Client: The surface in question is a pair of neighbouring helical stretches on the flagellar protein FliJ from Aliikangiella, lined with aromatic, greasy and charged side chains. The binder is a nanobody that covers it with its three binding loops, CDR1, CDR2 and CDR3. These are the two chains.
Target sequence: MVRSKRLKPIKKLAQNNEKAAAKALGESLDNHKQELQKLNQLEQYRIEYLTEMEEKVKAGVSGAALQHYHQFLNKLNLAITQQKDVIQKSTEQVDINQDQWKSKHSRTKAISQVMTKIKDKEVKQKEKKESAQIDEMSTQAFIRRQNSNGLG
Starting nanobody: QVQLQESGGGLVQAGGSLRLSCAASGTFLMEYRPGWYRQAPGKEREFVATIGPFSRTNYADSVKGRFTISRDNAKNTVYLQMNSLKPEDTAVYYCAVGSILNVNYNGDFDYWGQGTQVTVSS
Which residues meet at that surface?

Consultant: Residues are counted straight along each chain, not by an antibody scheme. On the target, one stretch runs from Gln34 to Glu52, with Tyr45 near its middle; the other runs from His68 to Ala79 and includes Phe72. The nanobody's CDR1 lies over Tyr49 and His68, CDR2 over Tyr45 and Glu48, and CDR3 over Lys38, Leu42, Phe72 and Leu76. Every structure and outcome here is a model's prediction; no experiment has tested any of them.

Client: The first candidate has valine in place of Ile100. That CDR3 residue touches target Tyr45 and Phe72. Does binding rise?

Consultant: Yes, it is predicted to rise, so valine is carried forward. Val100 keeps Tyr45 but loses Phe72. The contacts don't explain the gain; valine's smaller size may simply fit better.

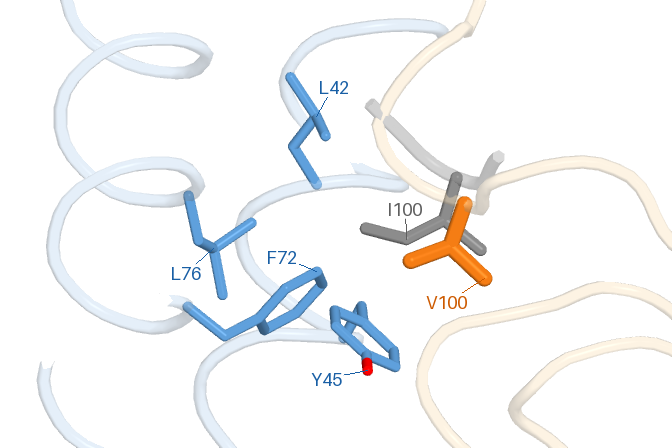
Valine in place of the nanobody's Ile100, new side chain orange and old one gray, with target Leu42, Tyr45, Phe72 and Leu76 in blue. The close-ups each come from a single predicted structure, whose polar contacts are dashed; the text goes by what most predictions agree on, which may be fewer bonds.

Client: The next candidate combines leucine in place of Phe28, leucine in place of Pro53 and aspartate in place of Asn104. Phe28 in CDR1 lies against target His68 and Tyr69, Pro53 in CDR2 against Tyr45, and Asn104 in CDR3 hydrogen-bonds to Lys38. What do they do to the interaction?

Consultant: They loosen it greatly, by prediction, and the incumbent stays. The model finds no reliable placement for this candidate, so there are no new contacts to read. Leucine has no aromatic ring to offer His68 and Tyr69, which may matter, but the three substitutions can't be separated.

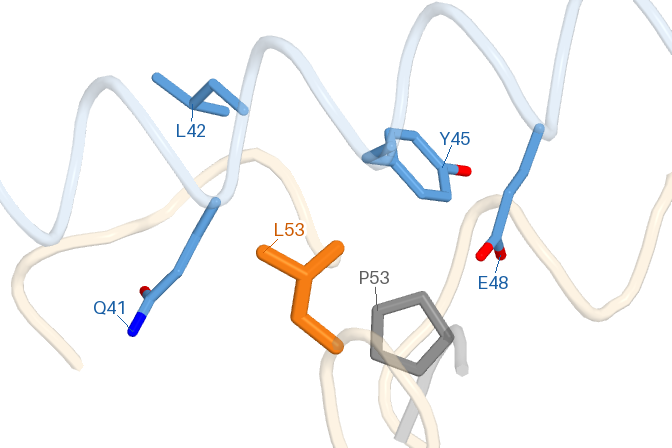
Leucine in place of the nanobody's Pro53, with target Gln41, Leu42, Tyr45 and Glu48.

Client: Now phenylalanine in place of Met30 and isoleucine in place of Val103. Met30, in CDR1, touches target Tyr49 and Glu52, and its backbone hydrogen-bonds to Tyr45. Val103, in CDR3, touches Lys38 and Leu42. Tighter, looser or the same?

Consultant: Tighter, in the predictions, and both are kept. The nanobody shifts on the surface. Phe30 now lies against target His68, Tyr69 and Phe72, its backbone bonded to Tyr49, while Ile103 keeps its contacts. Arg33 gains a hydrogen bond to Tyr45, and Glu31 loses its bond to His68. An aromatic ring probably suits that aromatic cluster, though the pair was tried only together.

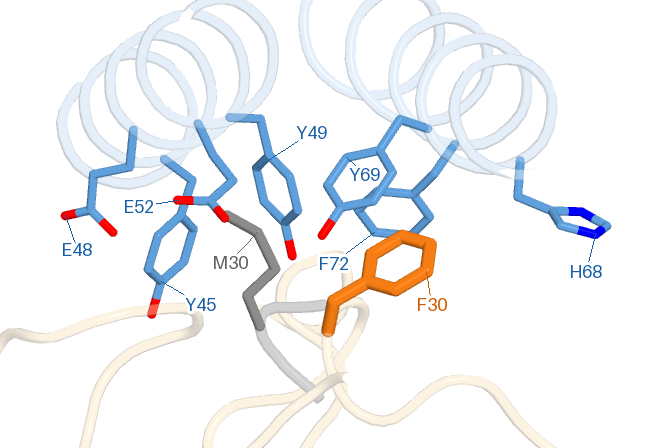
Phenylalanine in place of the nanobody's Met30, with target Tyr45, Glu48, Tyr49, Glu52, His68, Tyr69 and Phe72.

Client: Next, tyrosine in place of Phe28, alanine in place of Gly98 and arginine in place of Asn104. Phe28 now touches only His68 on the target; the other two, both in CDR3, have no steady contact. Does binding rise?

Consultant: Yes, the computed binding rises, and all three are carried forward. Tyr28 stays against His68 and adds a hydrogen bond to it, while Ala98 and Arg104 still touch nothing steadily. The added bond is a plausible source of the gain, not a proven one.

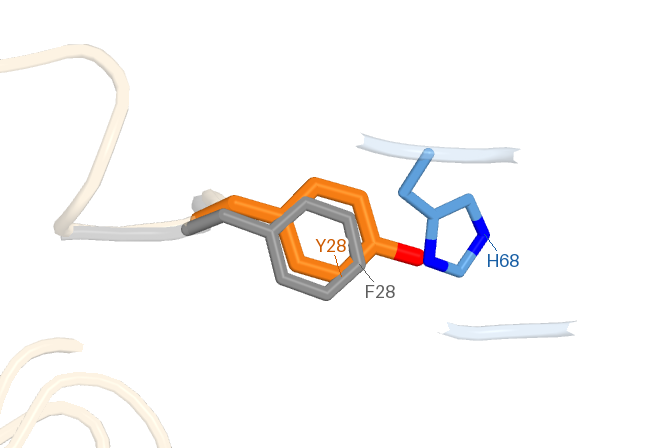
Tyrosine in place of the nanobody's Phe28, with target His68.

Client: What about aspartate in place of Glu31 and serine in place of Leu101? Glu31, in CDR1, touches target Phe72; Leu101, in CDR3, touches Phe72, Lys75 and Leu76.

Consultant: The interaction is predicted to loosen greatly, so neither is adopted. No trustworthy pose emerges. Serine is small and polar, a likely poor substitute for leucine beside Phe72 and Leu76, but aspartate may share the blame.

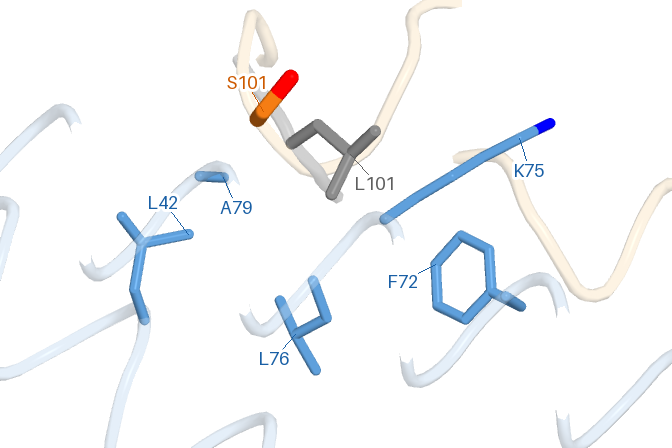
Serine in place of the nanobody's Leu101, with target Leu42, Phe72, Lys75, Leu76 and Ala79.

Client: Then glycine in place of Arg33 and tryptophan in place of Phe54. Arg33 touches and hydrogen-bonds to target Tyr45 from CDR1; Phe54, in CDR2, lies against Glu48, Tyr49, Glu52 and Tyr69. The verdict?

Consultant: Much looser, as modelled, and the incumbent stands. The pose can't be trusted. Glycine removes a whole side chain and tryptophan adds bulk; either could be at fault.

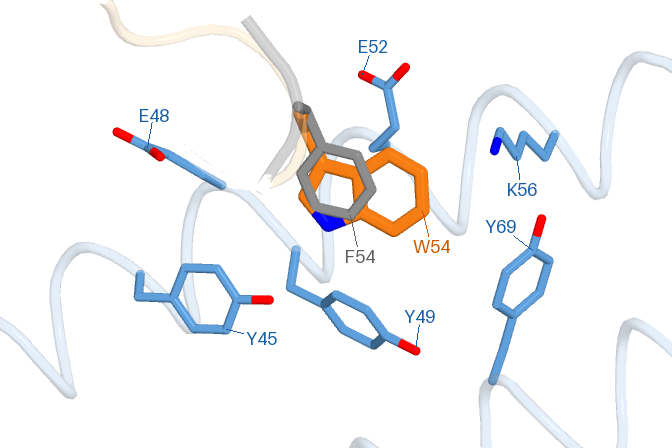
Tryptophan in place of the nanobody's Phe54, with target Tyr45, Glu48, Tyr49, Glu52, Lys56 and Tyr69.

Client: Consider isoleucine in place of Val100, valine in place of Ile103 and glycine in place of Arg104. Val100 now touches target Tyr45, Tyr49 and Phe72; Ile103 touches Lys38, Gln41, Leu42 and Tyr45; Arg104 has no steady contact. Does binding rise?

Consultant: No, predicted binding falls sharply, and none is kept. The candidate has no dependable pose. Two of these undo earlier accepted substitutions, and small changes of size may upset the fit, but the culprit can't be named.

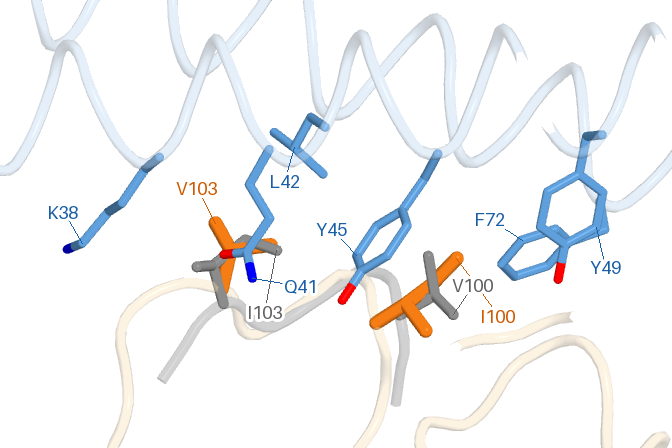
Valine in place of the nanobody's Ile103 and isoleucine in place of Val100, with target Lys38, Gln41, Leu42, Tyr45, Tyr49 and Phe72.

Client: And tryptophan in place of Phe30, leucine in place of Glu31 and threonine in place of Tyr105? Phe30 sits among target His68, Tyr69 and Phe72, and Glu31 touches Phe72. In CDR3, the Tyr105 side chain touches Gln37 and Lys38 and hydrogen-bonds to their backbone.

Consultant: Together they loosen the interaction badly, according to the model, and are dropped. No pose is reliable enough to describe. Threonine lacks tyrosine's broad ring, so contact near Lys38 probably shrinks, but the other two changes could matter as much.

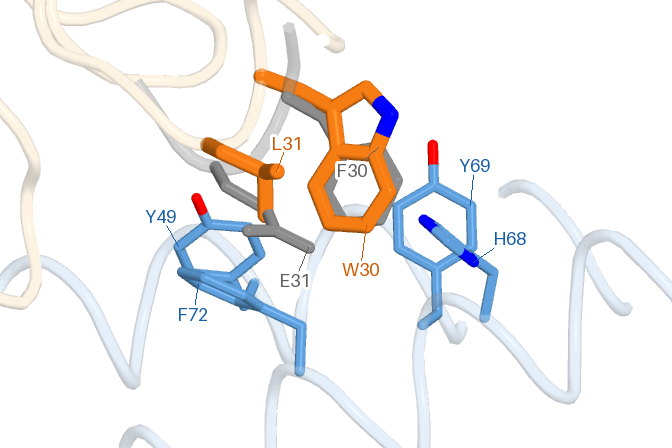
Tryptophan in place of the nanobody's Phe30 and leucine in place of Glu31, with target Tyr49, His68, Tyr69 and Phe72.

Client: A related candidate has glutamine in place of Glu31, isoleucine in place of Phe54 and phenylalanine in place of Tyr105, with the old contacts as already described. Tighter, looser or the same?

Consultant: About the same, by prediction, so the incumbent is retained. Gln31 still touches target Phe72. Ile54 keeps Glu48, Tyr49 and Glu52 but loses Tyr69. Phe105 keeps Gln37 and Lys38 without the hydrogen bonds. Most of the contact surface survives, which may be why little changes.

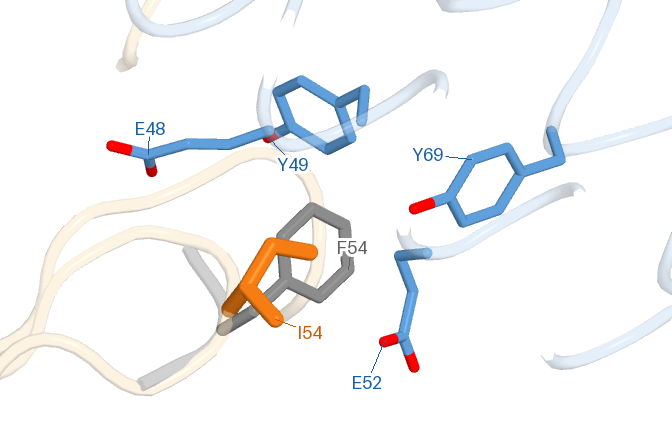
Isoleucine in place of the nanobody's Phe54, with target Glu48, Tyr49, Glu52 and Tyr69.

Client: Next come isoleucine in place of Phe30 and arginine in place of Tyr32. Phe30 still sits among target His68, Tyr69 and Phe72; Tyr32, also in CDR1, only grazes Tyr49. Does binding rise?

Consultant: No, it is expected to fall a long way, and neither is kept. There is no pose to rely on. Isoleucine gives up the ring facing the aromatic cluster, a likely cost, though arginine's effect can't be excluded.

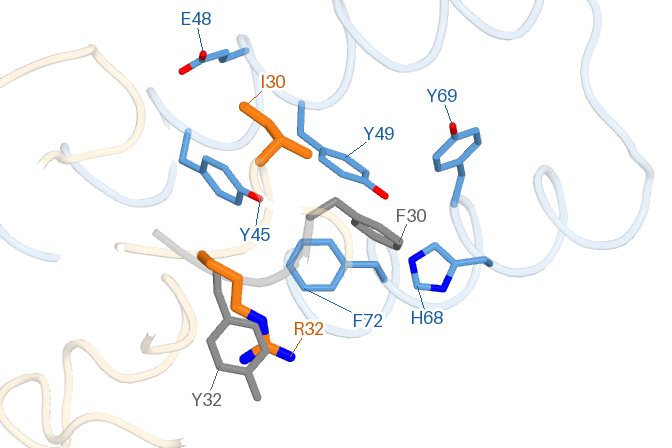
Isoleucine in place of the nanobody's Phe30 and arginine in place of Tyr32, with target Tyr45, Glu48, Tyr49, His68, Tyr69 and Phe72.

Client: Here is a single substitution: arginine in place of Ile103, which touches target Lys38, Gln41, Leu42 and Tyr45. What does it do?

Consultant: It loosens the predicted interaction, plainly though not drastically, and isn't adopted. Arg103 hydrogen-bonds to Gln83 on the target, and its backbone bonds to Lys38, but the greasy contact is gone. A positive charge near Lys38 is probably unwelcome too.

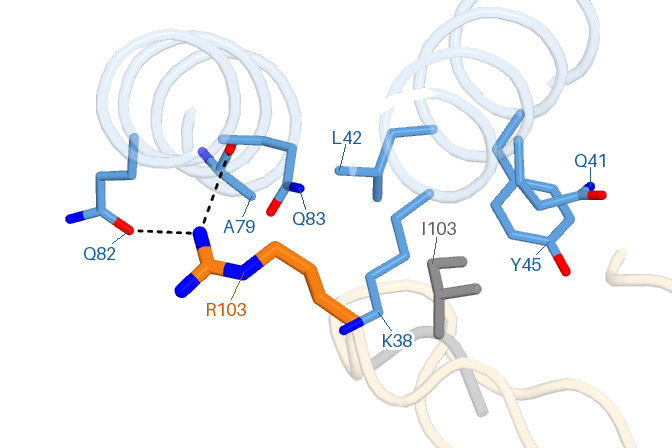
Arginine in place of the nanobody's Ile103, with target Lys38, Gln41, Leu42, Tyr45, Ala79, Gln82 and Gln83.

Client: Then phenylalanine in place of Tyr28, which touches and hydrogen-bonds to target His68, and isoleucine in place of Leu101, which touches Phe72, Lys75 and Leu76. The verdict?

Consultant: Same predicted binding, near enough, and the incumbent stays. Phe28 keeps His68 but loses the hydrogen bond; Ile101 keeps all three neighbours; Ile103 loses Tyr45. Both replacements preserve the greasy character of what they replace, which probably limits the effect.

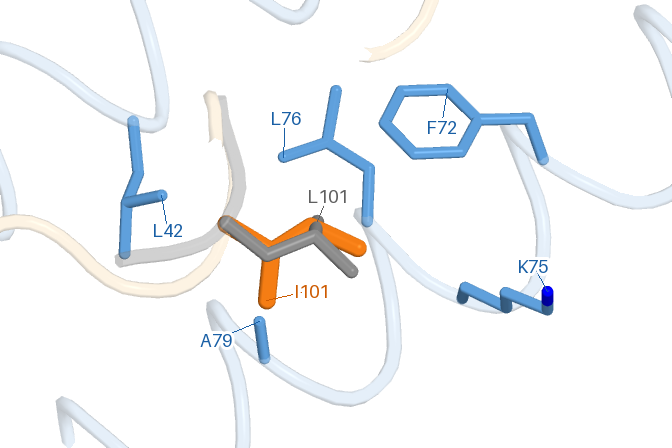
Isoleucine in place of the nanobody's Leu101, with target Leu42, Phe72, Lys75, Leu76 and Ala79.

Client: How about aspartate in place of Arg33, which touches and hydrogen-bonds to target Tyr45, with arginine in place of that same Leu101?

Consultant: Binding is predicted to fall steeply, and both are rejected. Again the pose is unreliable. Arginine would put a positive charge near Lys75 where a greasy side chain had been, a probable penalty, but the aspartate is not cleared.

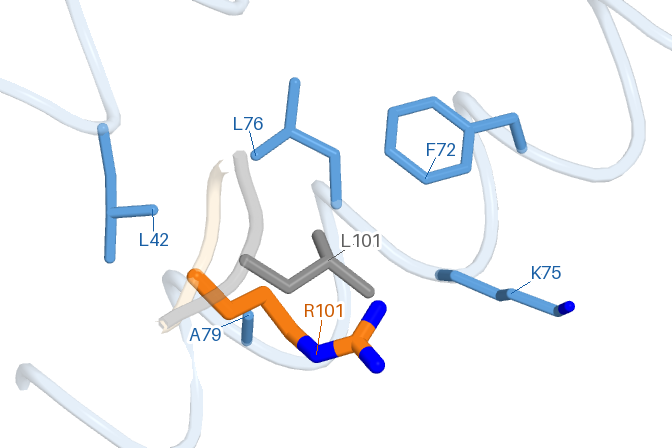
Arginine in place of the nanobody's Leu101, laid onto the earlier design's pose, with target Leu42, Phe72, Lys75, Leu76 and Ala79.

Client: Next, alanine in place of Pro34 in CDR1 and glutamate in place of Gly52 in CDR2. Neither old residue has steady contact with the target. What happens to the interaction?

Consultant: It tightens, in the model's estimate, and both are carried forward. The nanobody's new Glu52 touches and hydrogen-bonds to target Tyr45, while Arg33 loses its own contact and bond there. Ala34 still touches nothing steadily. Glutamate's polar reach probably helps, but the pair isn't separated.

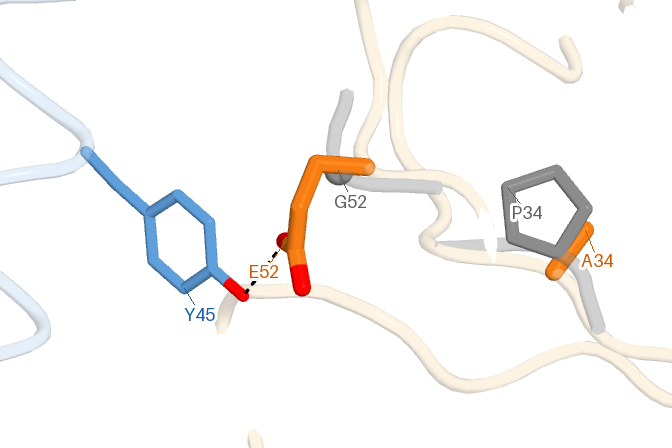
Glutamate in place of the nanobody's Gly52 and alanine in place of Pro34, with target Tyr45.

Client: And aspartate in place of Asn58, a CDR2 residue with no steady contact?

Consultant: Same, as far as the predictions show, so Asn58 stays. Asp58 makes no steady contact either, which fits the flat result.

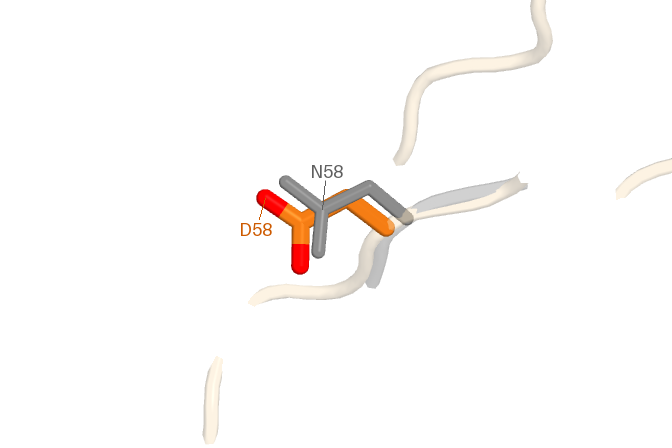
Aspartate in place of the nanobody's Asn58, with no target residue close enough to be drawn.

Client: Which design is best overall, and what does this target want?

Consultant: The best is the incumbent that gained Ala34 and Glu52, predicted to be far better than the start, with moderate confidence in its interface.
Best design: QVQLQESGGGLVQAGGSLRLSCAASGTYLFEYRAGWYRQAPGKEREFVATIEPFSRTNYADSVKGRFTISRDNAKNTVYLQMNSLKPEDTAVYYCAVASVLNIRYNGDFDYWGQGTQVTVSS

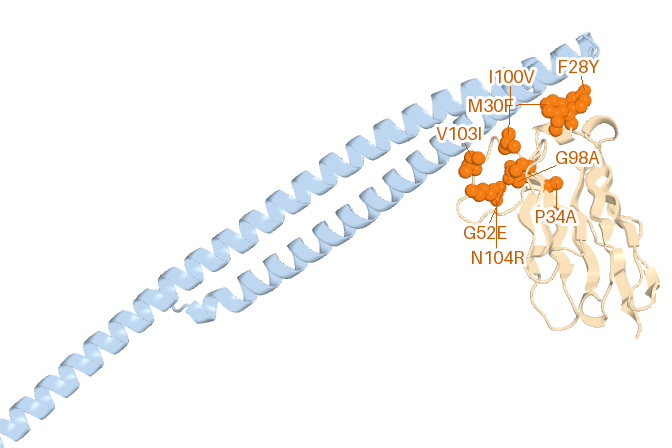
The whole final complex, target pale blue and nanobody pale orange, with side chains that differ from the start as orange spheres.

Client: Which positions carry it?

Consultant: The predictions favor an aromatic side chain at 28, against target His68, and phenylalanine at 30, among His68, Tyr69 and Phe72. At 101 they favor leucine or isoleucine against Phe72 and Leu76; the candidates with serine or arginine there collapse, though each carried a second change. Position 103 wants isoleucine beside Leu42, and arginine is worse there on its own. Position 100 prefers valine to isoleucine, also shown singly. At 54, phenylalanine or isoleucine serves; at 105, tyrosine or phenylalanine. Glutamate at 52 appears useful beside Tyr45, and the unchanged Arg56 forms a salt bridge with target Glu48.

What to avoid, then, is polar or charged replacement of the greasy CDR3 contacts and, more tentatively, loss of the CDR1 rings. Glycine and aspartate at 33 appear only in failed combinations, so caution is sensible there, even though Arg33 no longer touches Tyr45 in the best design.